# An antibody Fv on the helical face of a WXG100 protein

The surface this antibody covered belongs to a WXG100 family type VII secretion target from Blautia. Two helical stretches formed it, presenting alanines, a phenylalanine and other nonpolar side chains among glutamines and charged residues.

Target sequence: MEINSKDIKMNVLPNELDIKAQEAATAIFEMEQLLANVQDTVNRTEYYWNGEAAEINRKVFLEQKEDMEAILSRLKEYPETLRKVANIYRETEEKPKAEPWSSNLIE

Starting Fv: VH: QVQLVQSGAEVKKPGASVKVSCKASGYTLTVYIMHWVRQAPGQGLEWMGWINAKSGITNYAQKVQGRVTMTADTSTSTAYMDLRSLRSDDTAVYYCARGDFFLGLDVWGQGTTVTVSS VL: DIVMTQTPLSLSVTPGQPASISCKSSQSLPPFVFLNLLYWYLQKPGQPPQLLIYEVSNRFSGVPDRFSGSGSGTDFTLKISRVEAEDVGIYYCMQRDGLRSTFGQGTKVEIK

Backbone model:
């Protein structure tokens, strides 16, 4: 039986891609939570800071938050891509090409 | 084998607190978020919150906010859920569940029954 | 928080017949892979919940092909093409909204 060197190398790579995808997804998720926490802090300035200048500053922050959310949305594609690549490598590994000579053994 | 093993059943009086443990094996605790879900007798599943064991960041359901603290000890691969000021409607089975960002809650602990009675 | 509403809450099915469970969200679930993801769980009697369907329509490893999920926006469906005795239990949908997770009320499936 011939051992396919491709199969040996690929056993490690898909699991590593899954771990990296999970780590990247978690980091992006935590950035979103931190942004929400900053938003809460900005909102609470209404208790002690009001007027035109205060409202302008809160509006500017909201616009910046929206820009950051758009960036995070684009970054989320990276973990999904890593997961898809890992799945492709697993599907390629499921059935190594059978050697032709071995098919004669039963018939 | 990925496995979550929880601490044993607890009986508590109203006003007390309970701390449920969840020991992870077969994976690195800091890579995945840990969720806590409870189920009152004859009732559905109620999400309580999650913890990222690497960062210590938590997010709690509104209903338990202020009474719950979720922690993790990475040296023992164990997550904890501490619920304080217990009431009779906190009687439930408490589950830990591993949060895979793609698969969702893919591995569940066996559950810990907490009974709150006077 | 997003509210997930399941219908029916109870379902009694003759073995071999189809079953269908609806899950409706209070807000539209966007198409992004990581946000507002929709999942289905089965809790068999005396057991913890187990994952059936992830990302709306993907069967988890080992789940029979008689289970299928579908839906978009606010409306999601779990179908069992032929109910078997081992399928009894309570089915839950769950969504993830980046910051929070929410379960539906559950649908009890019984054999009549």
């Amino acid at each position: 039986m011939e051992i396919n060197s491709k199969d040996i190398k690929m056993n490690v790579l898909p699991n590593e891609l899954d771990i990296k995808a999970q780590e990247a997804a978690t980091a992006i998720f935590e950035m979103e939570q931190l942004l929400a926490n900053v938003q809460d802090t900005v909102n609470r300035t209404e208790y002690y800071w009001n007027g035109e200048a205060a409202e302008i500053n809160r509006k500017v922050f909201l616009e910046q938050k929206e820009d950051m959310e758009a960036i995070l949305s684009r970054l989320k594609e990276y973990p999904e891509t890593l997961r898809k690549v890992a799945n492709i490598y697993r599907e390629t590994e499921e059935k190594p090409k059978a050697e032709p000579w071995s098919s004669n053994l039963i018939e | 084998q990925v496995q979550l093993v929880q601490s044993g059943a607890e009986v508590k009086k109203p006003g007390a607190s309970v701390k449920v443990s969840c020991k992870a094996s077969g994976y690195t605790l800091t890579v995945y978020i840990m969720h806590w879900v409870r189920q009152a007798p004859g009732q559905g599943l109620e999400w309580m919150g999650w913890i990222n064991a690497k960062s210590g960041i938590t997010n709690y359901a509104q209903k338990v906010q202020g009474r719950v603290t979720m922690t993790a000890d990475t040296s023992t691969s164990t997550a904890y859920m501490d619920l304080r000021s217990l009431r009779s409607d906190d009687t439930a089975v408490y589950y830990c569940a591993r949060g895979d960002f793609f698969l969702g809650l893919d591995v569940w602990g066996q559950g810990t029954t907490v009974t709150v009675s006077s | 928080d997003i509210v997930m509403t399941q219908t029916p809450l109870s379902l009694s099915v003759t073995p071999g017949q189809p079953a269908s469970i609806s899950c409706k969200s209070s807000q539209s679930l966007p198409p992004f892979v990581f946000l507002n993801l929709l999942y289905w769980y089965l809790q068999k009697p005396g057991q913890p919940p187990q994952l059936l369907i992830y990302e709306v329509s993907n069967r988890f490893s080992g789940v029979p092909d008689r289970f299928s999920g579908s839906g978009s926006g606010t409306d999601f469906t779990l179908k069992i093409s032929r109910v078997e005795a081992e399928d009894v239990g309570i089915y839950y949908c769950m969504q993830r909204d980046g910051l929070r997770s929410t379960f539906g009320q559950g649908t009890k499936v019984e054999i009549k």

All structures were computed, and every binding outcome is a prediction from a modelled interface, not a measurement. Antibody residues are marked HC (heavy chain) or LC (light chain) and numbered sequentially along each chain, while unmarked residues are the target's. Each variant was built on the running best and compared with it.

## The heavy-chain loops around Q22

The first variant was HC F101->L, in CDR-H3. The phenylalanine had rested on A25 and F29, with a backbone hydrogen bond to Q22. Predicted affinity rose, and this became the running best. Leucine kept those contacts and added T26. The pose shifted, bringing HC F102 and LC F34 onto A25 and LC V33 to K76, while CDR-H2 gave up contacts with E30 and Q33. The smaller side chain probably let neighbouring loops settle against the helices.

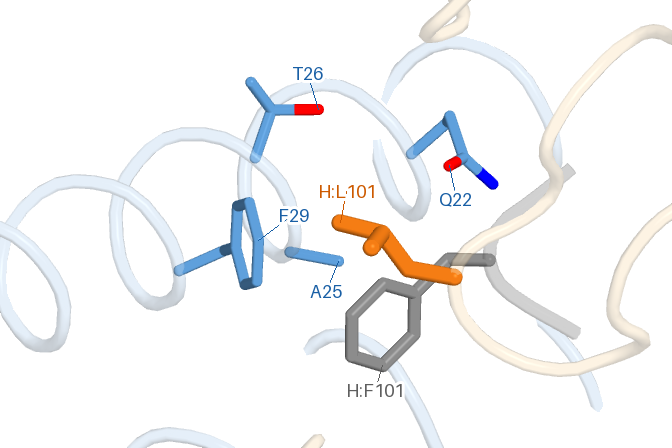
HC F101->L beside Q22, A25, T26 and F29, with the old side chain gray, the new one orange and target residues blue. The close-ups each come from a single predicted structure, whose polar contacts are dashed; the description keeps to bonds found in a majority of the models.

In HC D100->A + HC L103->Q, the aspartate had hydrogen-bonded to Q22 and the leucine had grazed R83. Predicted affinity fell sharply, and no reliable pose emerged. Loss of the carboxylate was a plausible cause, though the edits could not be separated.

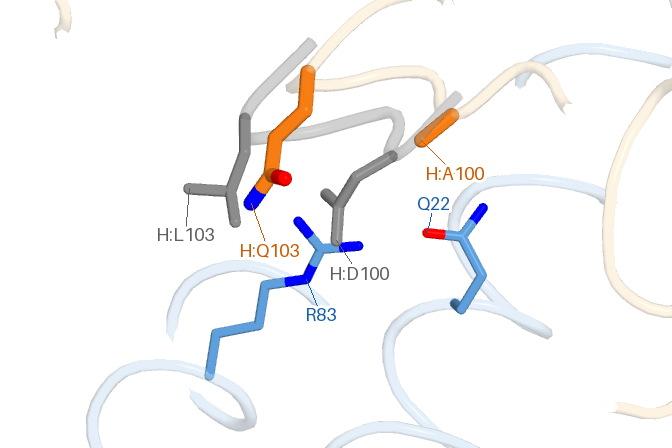
HC D100->A + HC L103->Q, with Q22 and R83.

HC Y32->R + HC L101->M replaced a tyrosine lying against Q22 and the leucine covering A25, T26 and F29. The pair was predicted to be very harmful, leaving the antibody's placement uncertain. Either a charge in place of the ring or a more flexible chain on the nonpolar patch could have been responsible.

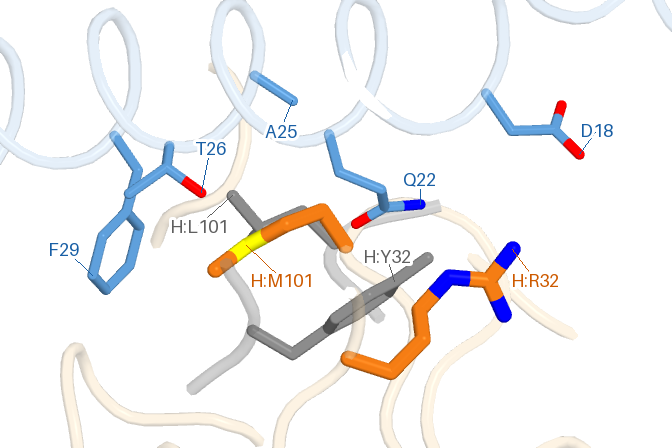
HC Y32->R + HC L101->M near D18, Q22, A25, T26 and F29.

Next came HC G99->L + HC F102->H. The glycine had only brushed Q22, whereas the phenylalanine spanned both helices, touching A21, A25, P79, E80 and R83. Predicted affinity decreased greatly, with no dependable model of the complex. Histidine, smaller and more polar, may have filled that site poorly.

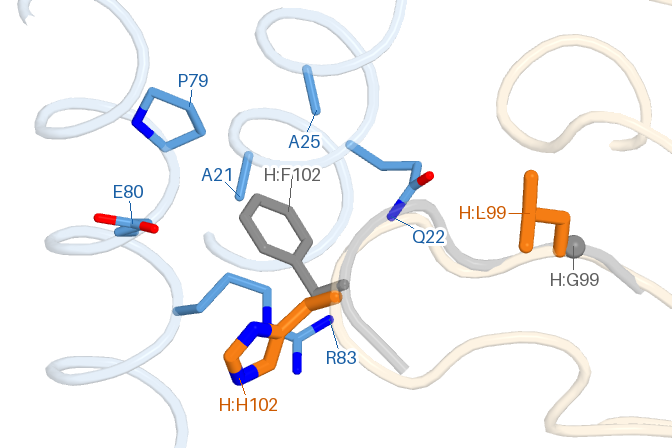
HC G99->L + HC F102->H laid onto the earlier pose, with A21, Q22, A25, P79, E80 and R83.

## The flanks near R83 and I19

HC L103->F + LC L35->G changed one leucine at the edge of R83 and another, in CDR-L1, that leaned on E32. Predicted affinity was about the same, and neither edit was kept. The phenylalanine lay against R83, while the glycine only skimmed K76. A small gain may have offset a small loss, or neither mattered much.

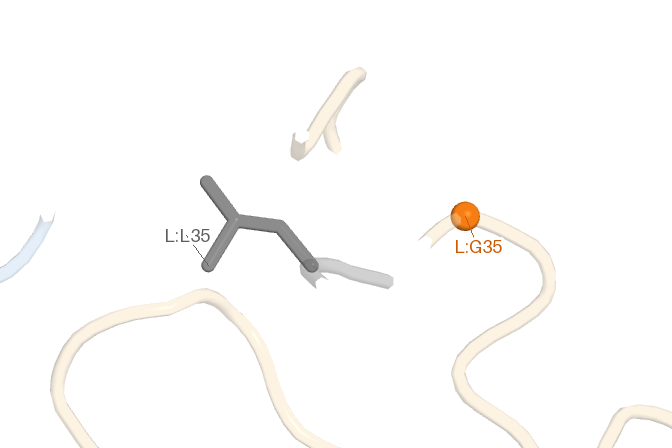
LC L35->G, with the old binder laid onto the new pose and no target residue near enough to draw.

HC V31->H + HC L103->Y altered the valine touching I19 and Q22, along with the same leucine near R83. Predicted affinity fell steeply, and the complex could not be placed with confidence. Since a ring had been tolerated at HC 103, suspicion rested on the histidine or on tyrosine's added hydroxyl.

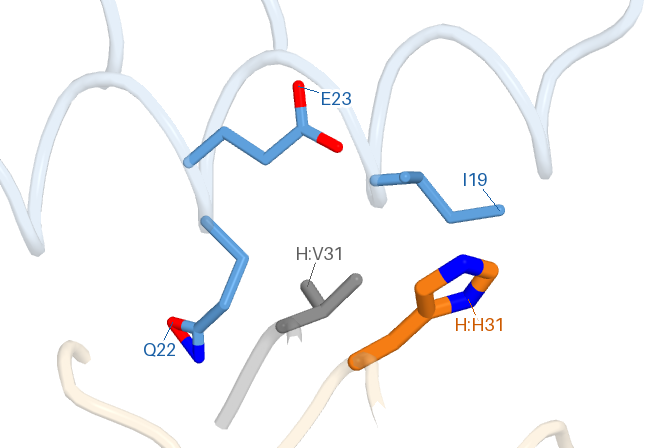
HC V31->H beside I19, Q22 and E23.

## CDR-L3 and the helix around Q33

LC G98->R put a long, charged side chain where glycine had made faint contact with Q33. It was predicted to be harmless but no real help, and was not retained. The arginine made a backbone hydrogen bond to Q33 and touched A36. Its nearness to the positive K65, and the loss of HC I33's contact with F29, may have cancelled those gains.

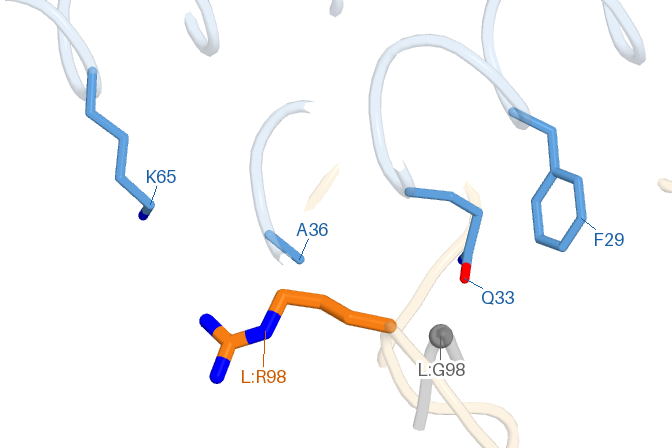
LC G98->R with F29, Q33, A36 and K65.

That edit recurred in HC I33->Y + LC G98->R + LC L99->Y. The isoleucine had sat on F29, and both light-chain residues had scarcely reached Q33. Predicted affinity increased, and all three edits entered the running best.

HC Y33 covered T26 and F29, although HC W50 left F29. LC Y99 hydrogen-bonded to N37, and LC R98 formed hydrogen bonds along Q33, A36 and N37 and a salt bridge with D40. LC E55 also paired with K76. Reaching further along the helix probably helped, but no single edit could take the credit.

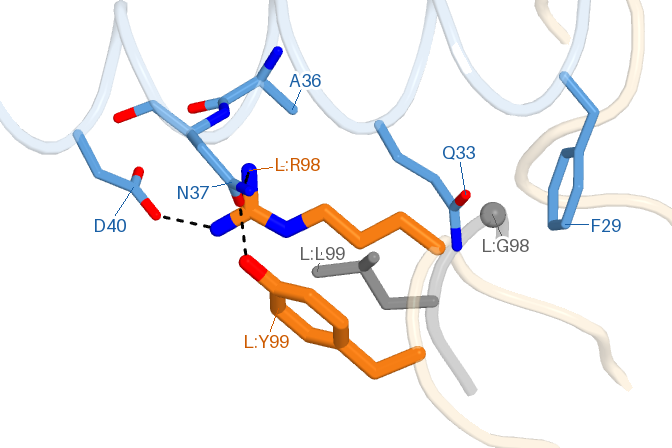
LC G98->R + LC L99->Y against F29, Q33, A36, N37 and D40.

## CDR-L1 and the heavy-chain loops across both helices

HC L101->Y + LC F32->Y + LC L35->M changed three nonpolar residues. HC L101 had covered A25, T26 and F29, LC F32 had touched E32, E69 and L72, and LC L35 had met F29 and E32. The combination was predicted to be very harmful. HC Y101 lost T26, LC Y32 moved to S73 and K76, and LC M35 made only glancing contacts. HC F102 and LC F34 both left A25, suggesting that a ring at HC 101 had again hindered its neighbours.

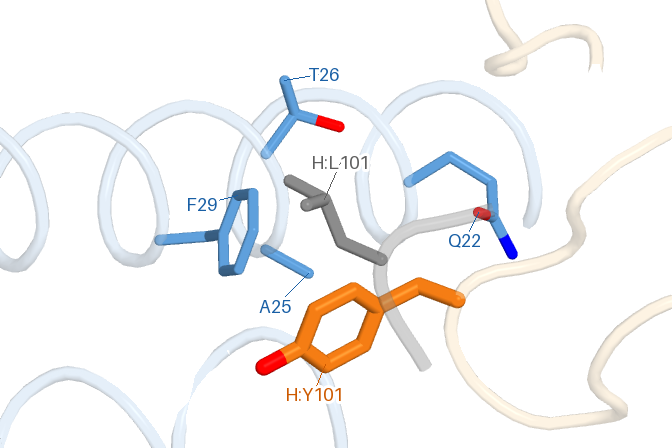
HC L101->Y over Q22, A25, T26 and F29.

In HC V31->I + HC Y32->R + HC L103->A, the valine had touched I19 and Q22, the tyrosine Q22, and the leucine just the edge of R83. A large decrease in predicted affinity followed, without a trustworthy pose. Both variants containing HC Y32->R had now fared badly, which implicated that edit without isolating it.

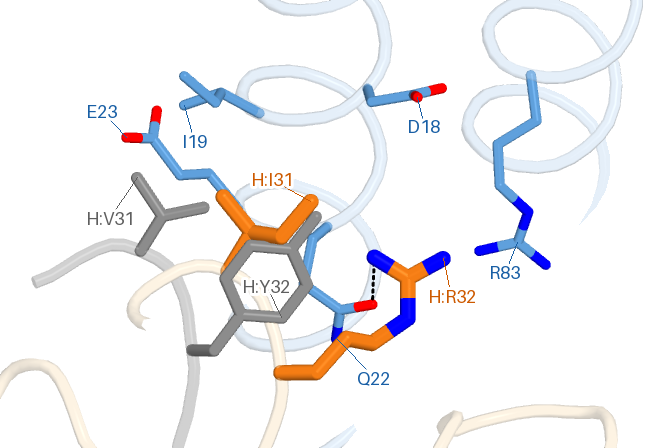
HC V31->I + HC Y32->R, with D18, I19, Q22, E23 and R83.

LC V33->D + LC F34->Q + LC L35->N made a stretch of CDR-L1 polar. The valine had contacted E32, L72, S73 and K76, the phenylalanine A25, I28, F29, E32 and K76, and the leucine F29 and E32. Predicted affinity fell. Neither amide held a steady contact, the aspartate sat near the negative E80, and LC E55 lost K76. This surface apparently suited nonpolar packing despite its charges, as lysine and glutamate also offer hydrocarbon stems.

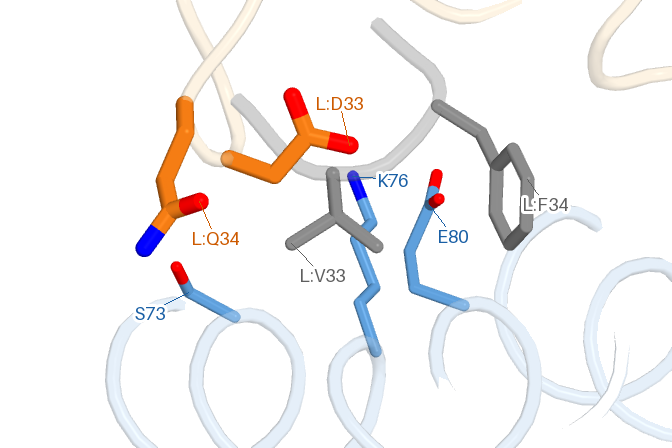
LC V33->D + LC F34->Q near S73, K76 and E80, with the old binder laid onto the new pose.

## CDR-H3 and the light-chain loops

HC F102->T + LC Y99->G removed a ring lodged against A25, P79, E80 and R83 and a tyrosine bonded to N37. Predicted affinity fell heavily, and no convincing pose remained. As with histidine earlier, a smaller, more polar residue at HC 102 may have left its site underfilled, though the missing tyrosine could have contributed.

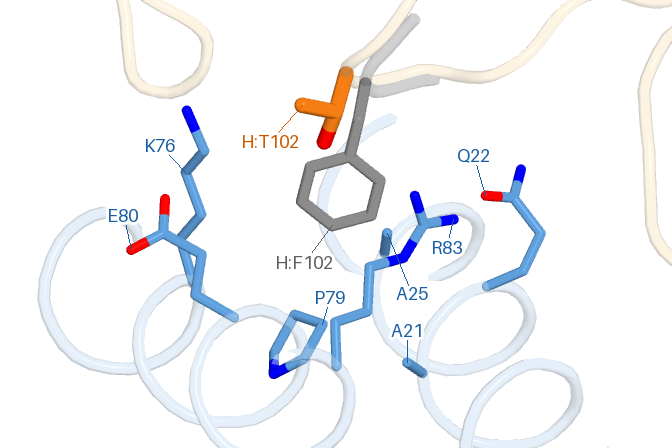
HC F102->T among A21, Q22, A25, K76, P79, E80 and R83.

HC F102->W + LC D97->V enlarged that same ring and replaced an aspartate in marginal contact with F29. Predicted affinity decreased. Tryptophan reached A21 and Q22 but left E80, and the valine found no stable partner. HC L101 lost T26 and LC E55 lost K76, so the extra bulk may have displaced its neighbours.

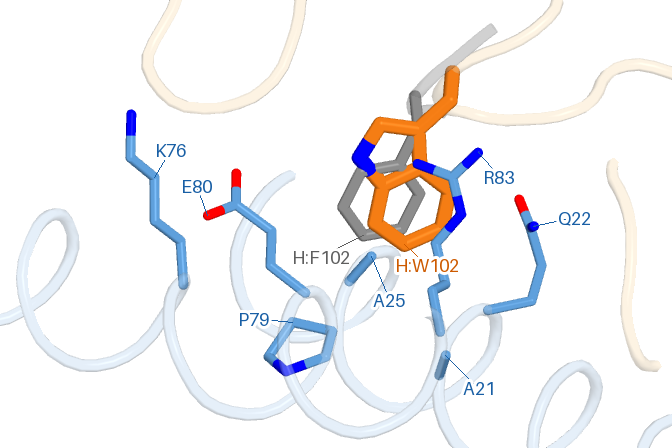
HC F102->W among A21, Q22, A25, K76, P79, E80 and R83.

LC R98->P exchanged the arginine that engaged Q33, A36, N37 and D40. Predicted affinity hardly moved, and the running best kept arginine. Proline preserved the backbone hydrogen bond to Q33 and the contact with A36, while LC Y99 picked up hydrogen bonds to D40 and the A36 backbone. The salt bridge seemed dispensable, perhaps because the tyrosine compensated.

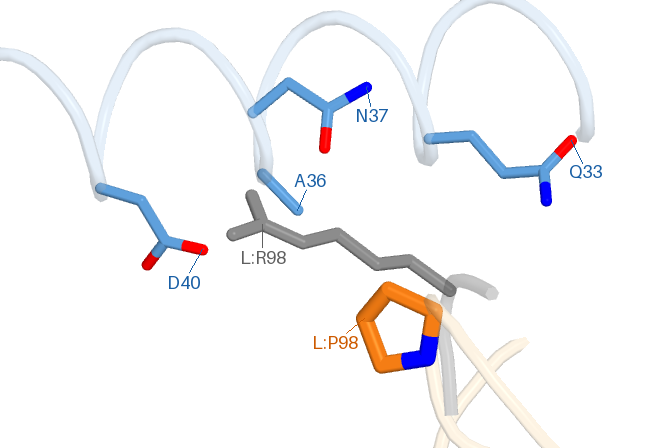
LC R98->P beside Q33, A36, N37 and D40.

In HC D100->Q + LC V33->Q, the aspartate by now only brushed Q22, while the valine lay among E32, L72, S73 and K76. The pair was predicted to be severely harmful and gave no reliable structure. Losing either the charge or the compact nonpolar side chain could have explained it.

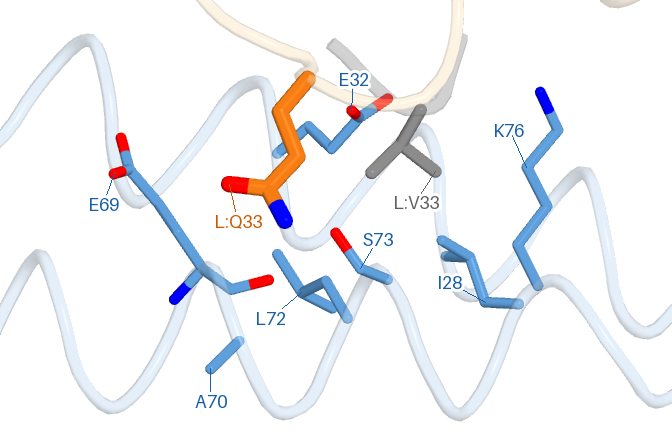
LC V33->Q laid onto the earlier pose, with I28, E32, E69, A70, L72, S73 and K76.

HC D100->W + LC R98->N changed the same aspartate near Q22 and the arginine paired with D40. Predicted affinity decreased sharply, and the pose was uncertain. Because LC 98 had accepted proline, the heavy-chain edit was the likelier cause.

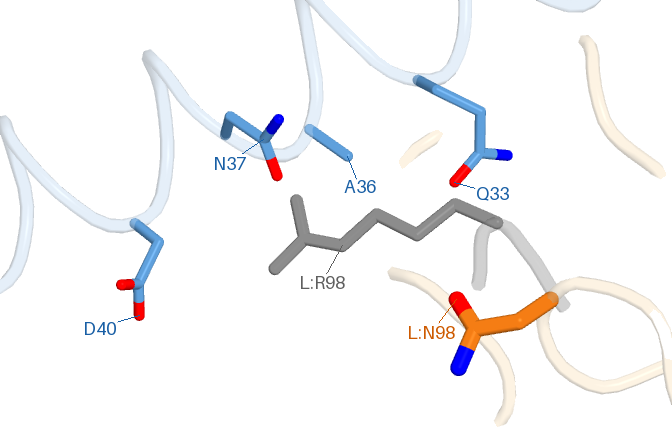
LC R98->N beside Q33, A36, N37 and D40.

HC D100->I changed the aspartate alone, with its slight touch on Q22. Predicted affinity fell a long way, and no pose could be trusted. So small a contact did not explain the loss. The aspartate may have shaped CDR-H3 or complemented the positive charge of nearby R83.

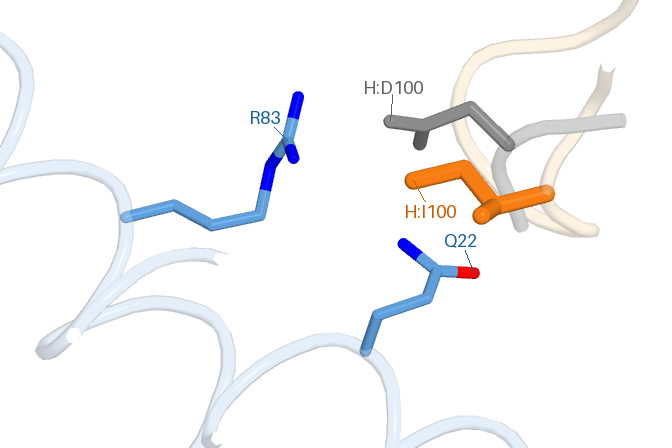
HC D100->I laid onto the earlier pose, with Q22 and R83.

HC G99->L + LC F32->L replaced the glycine skimming Q22 and the phenylalanine on E32, E69 and L72. Predicted affinity rose, making this the running best. HC L99 still only grazed Q22 and LC L32 kept just E69, so the benefit was probably indirect. HC Y33 traded T26 for a hydrogen bond to E30, HC F102 reached K76, and LC V33 gained I28 while losing its backbone bond to K76. Tolerance of HC L99 here also pointed to histidine as the problem in HC G99->L + HC F102->H.

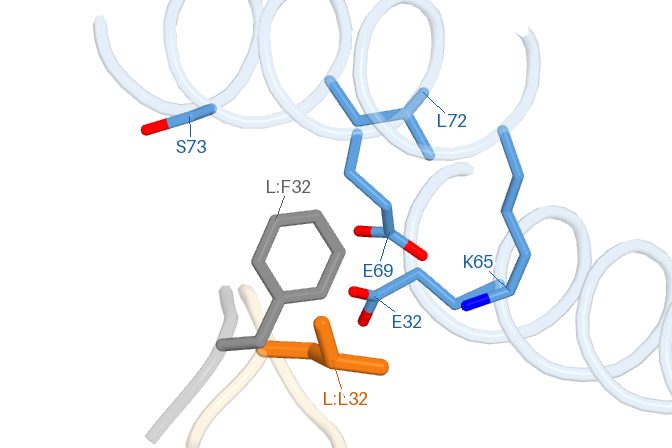
LC F32->L with E32, K65, E69, L72 and S73.

## The whole interface

That variant was the overall best, with predicted affinity far above the start. It carried HC I33->Y + HC G99->L + HC F101->L + LC F32->L + LC G98->R + LC L99->Y.

Final Fv: VH: QVQLVQSGAEVKKPGASVKVSCKASGYTLTVYYMHWVRQAPGQGLEWMGWINAKSGITNYAQKVQGRVTMTADTSTSTAYMDLRSLRSDDTAVYYCARLDLFLGLDVWGQGTTVTVSS VL: DIVMTQTPLSLSVTPGQPASISCKSSQSLPPLVFLNLLYWYLQKPGQPPQLLIYEVSNRFSGVPDRFSGSGSGTDFTLKISRVEAEDVGIYYCMQRDRYRSTFGQGTKVEIK

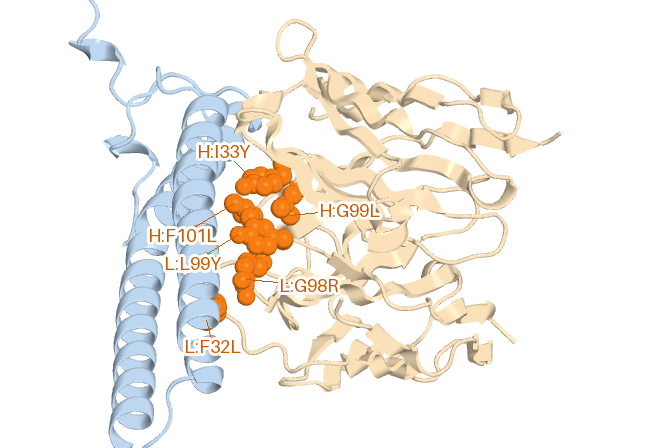
The final complex, with the target pale blue, the binder pale orange and side chains that differ from the start as orange spheres.

The predictions favored a closely fitted nonpolar centre. At HC 101, leucine suited A25, T26 and F29 better than phenylalanine did. At HC 102, phenylalanine bridged the helices from A21 and A25 to P79 and R83, and every variant that replaced it fared worse, though always with a second edit. LC V33, LC F34 and LC L35 continued this packing over I28, F29, E32 and K76, with LC L35 apparently replaceable.

Around that centre, the predictions favored aspartate at HC 100, which formed a salt bridge with R83 in the final model, and keeping HC V31 and HC Y32 against Q22. Tyrosines at HC 33 and LC 99 supplied hydrogen bonds to E30 and N37. LC 98 was more permissive, with arginine and proline both holding a backbone bond to Q33.

The changes to avoid, on these predictions, were replacing HC D100, putting a ring at HC 101, resizing HC F102, placing arginine at HC 32, and making the nonpolar stretch of CDR-L1 polar.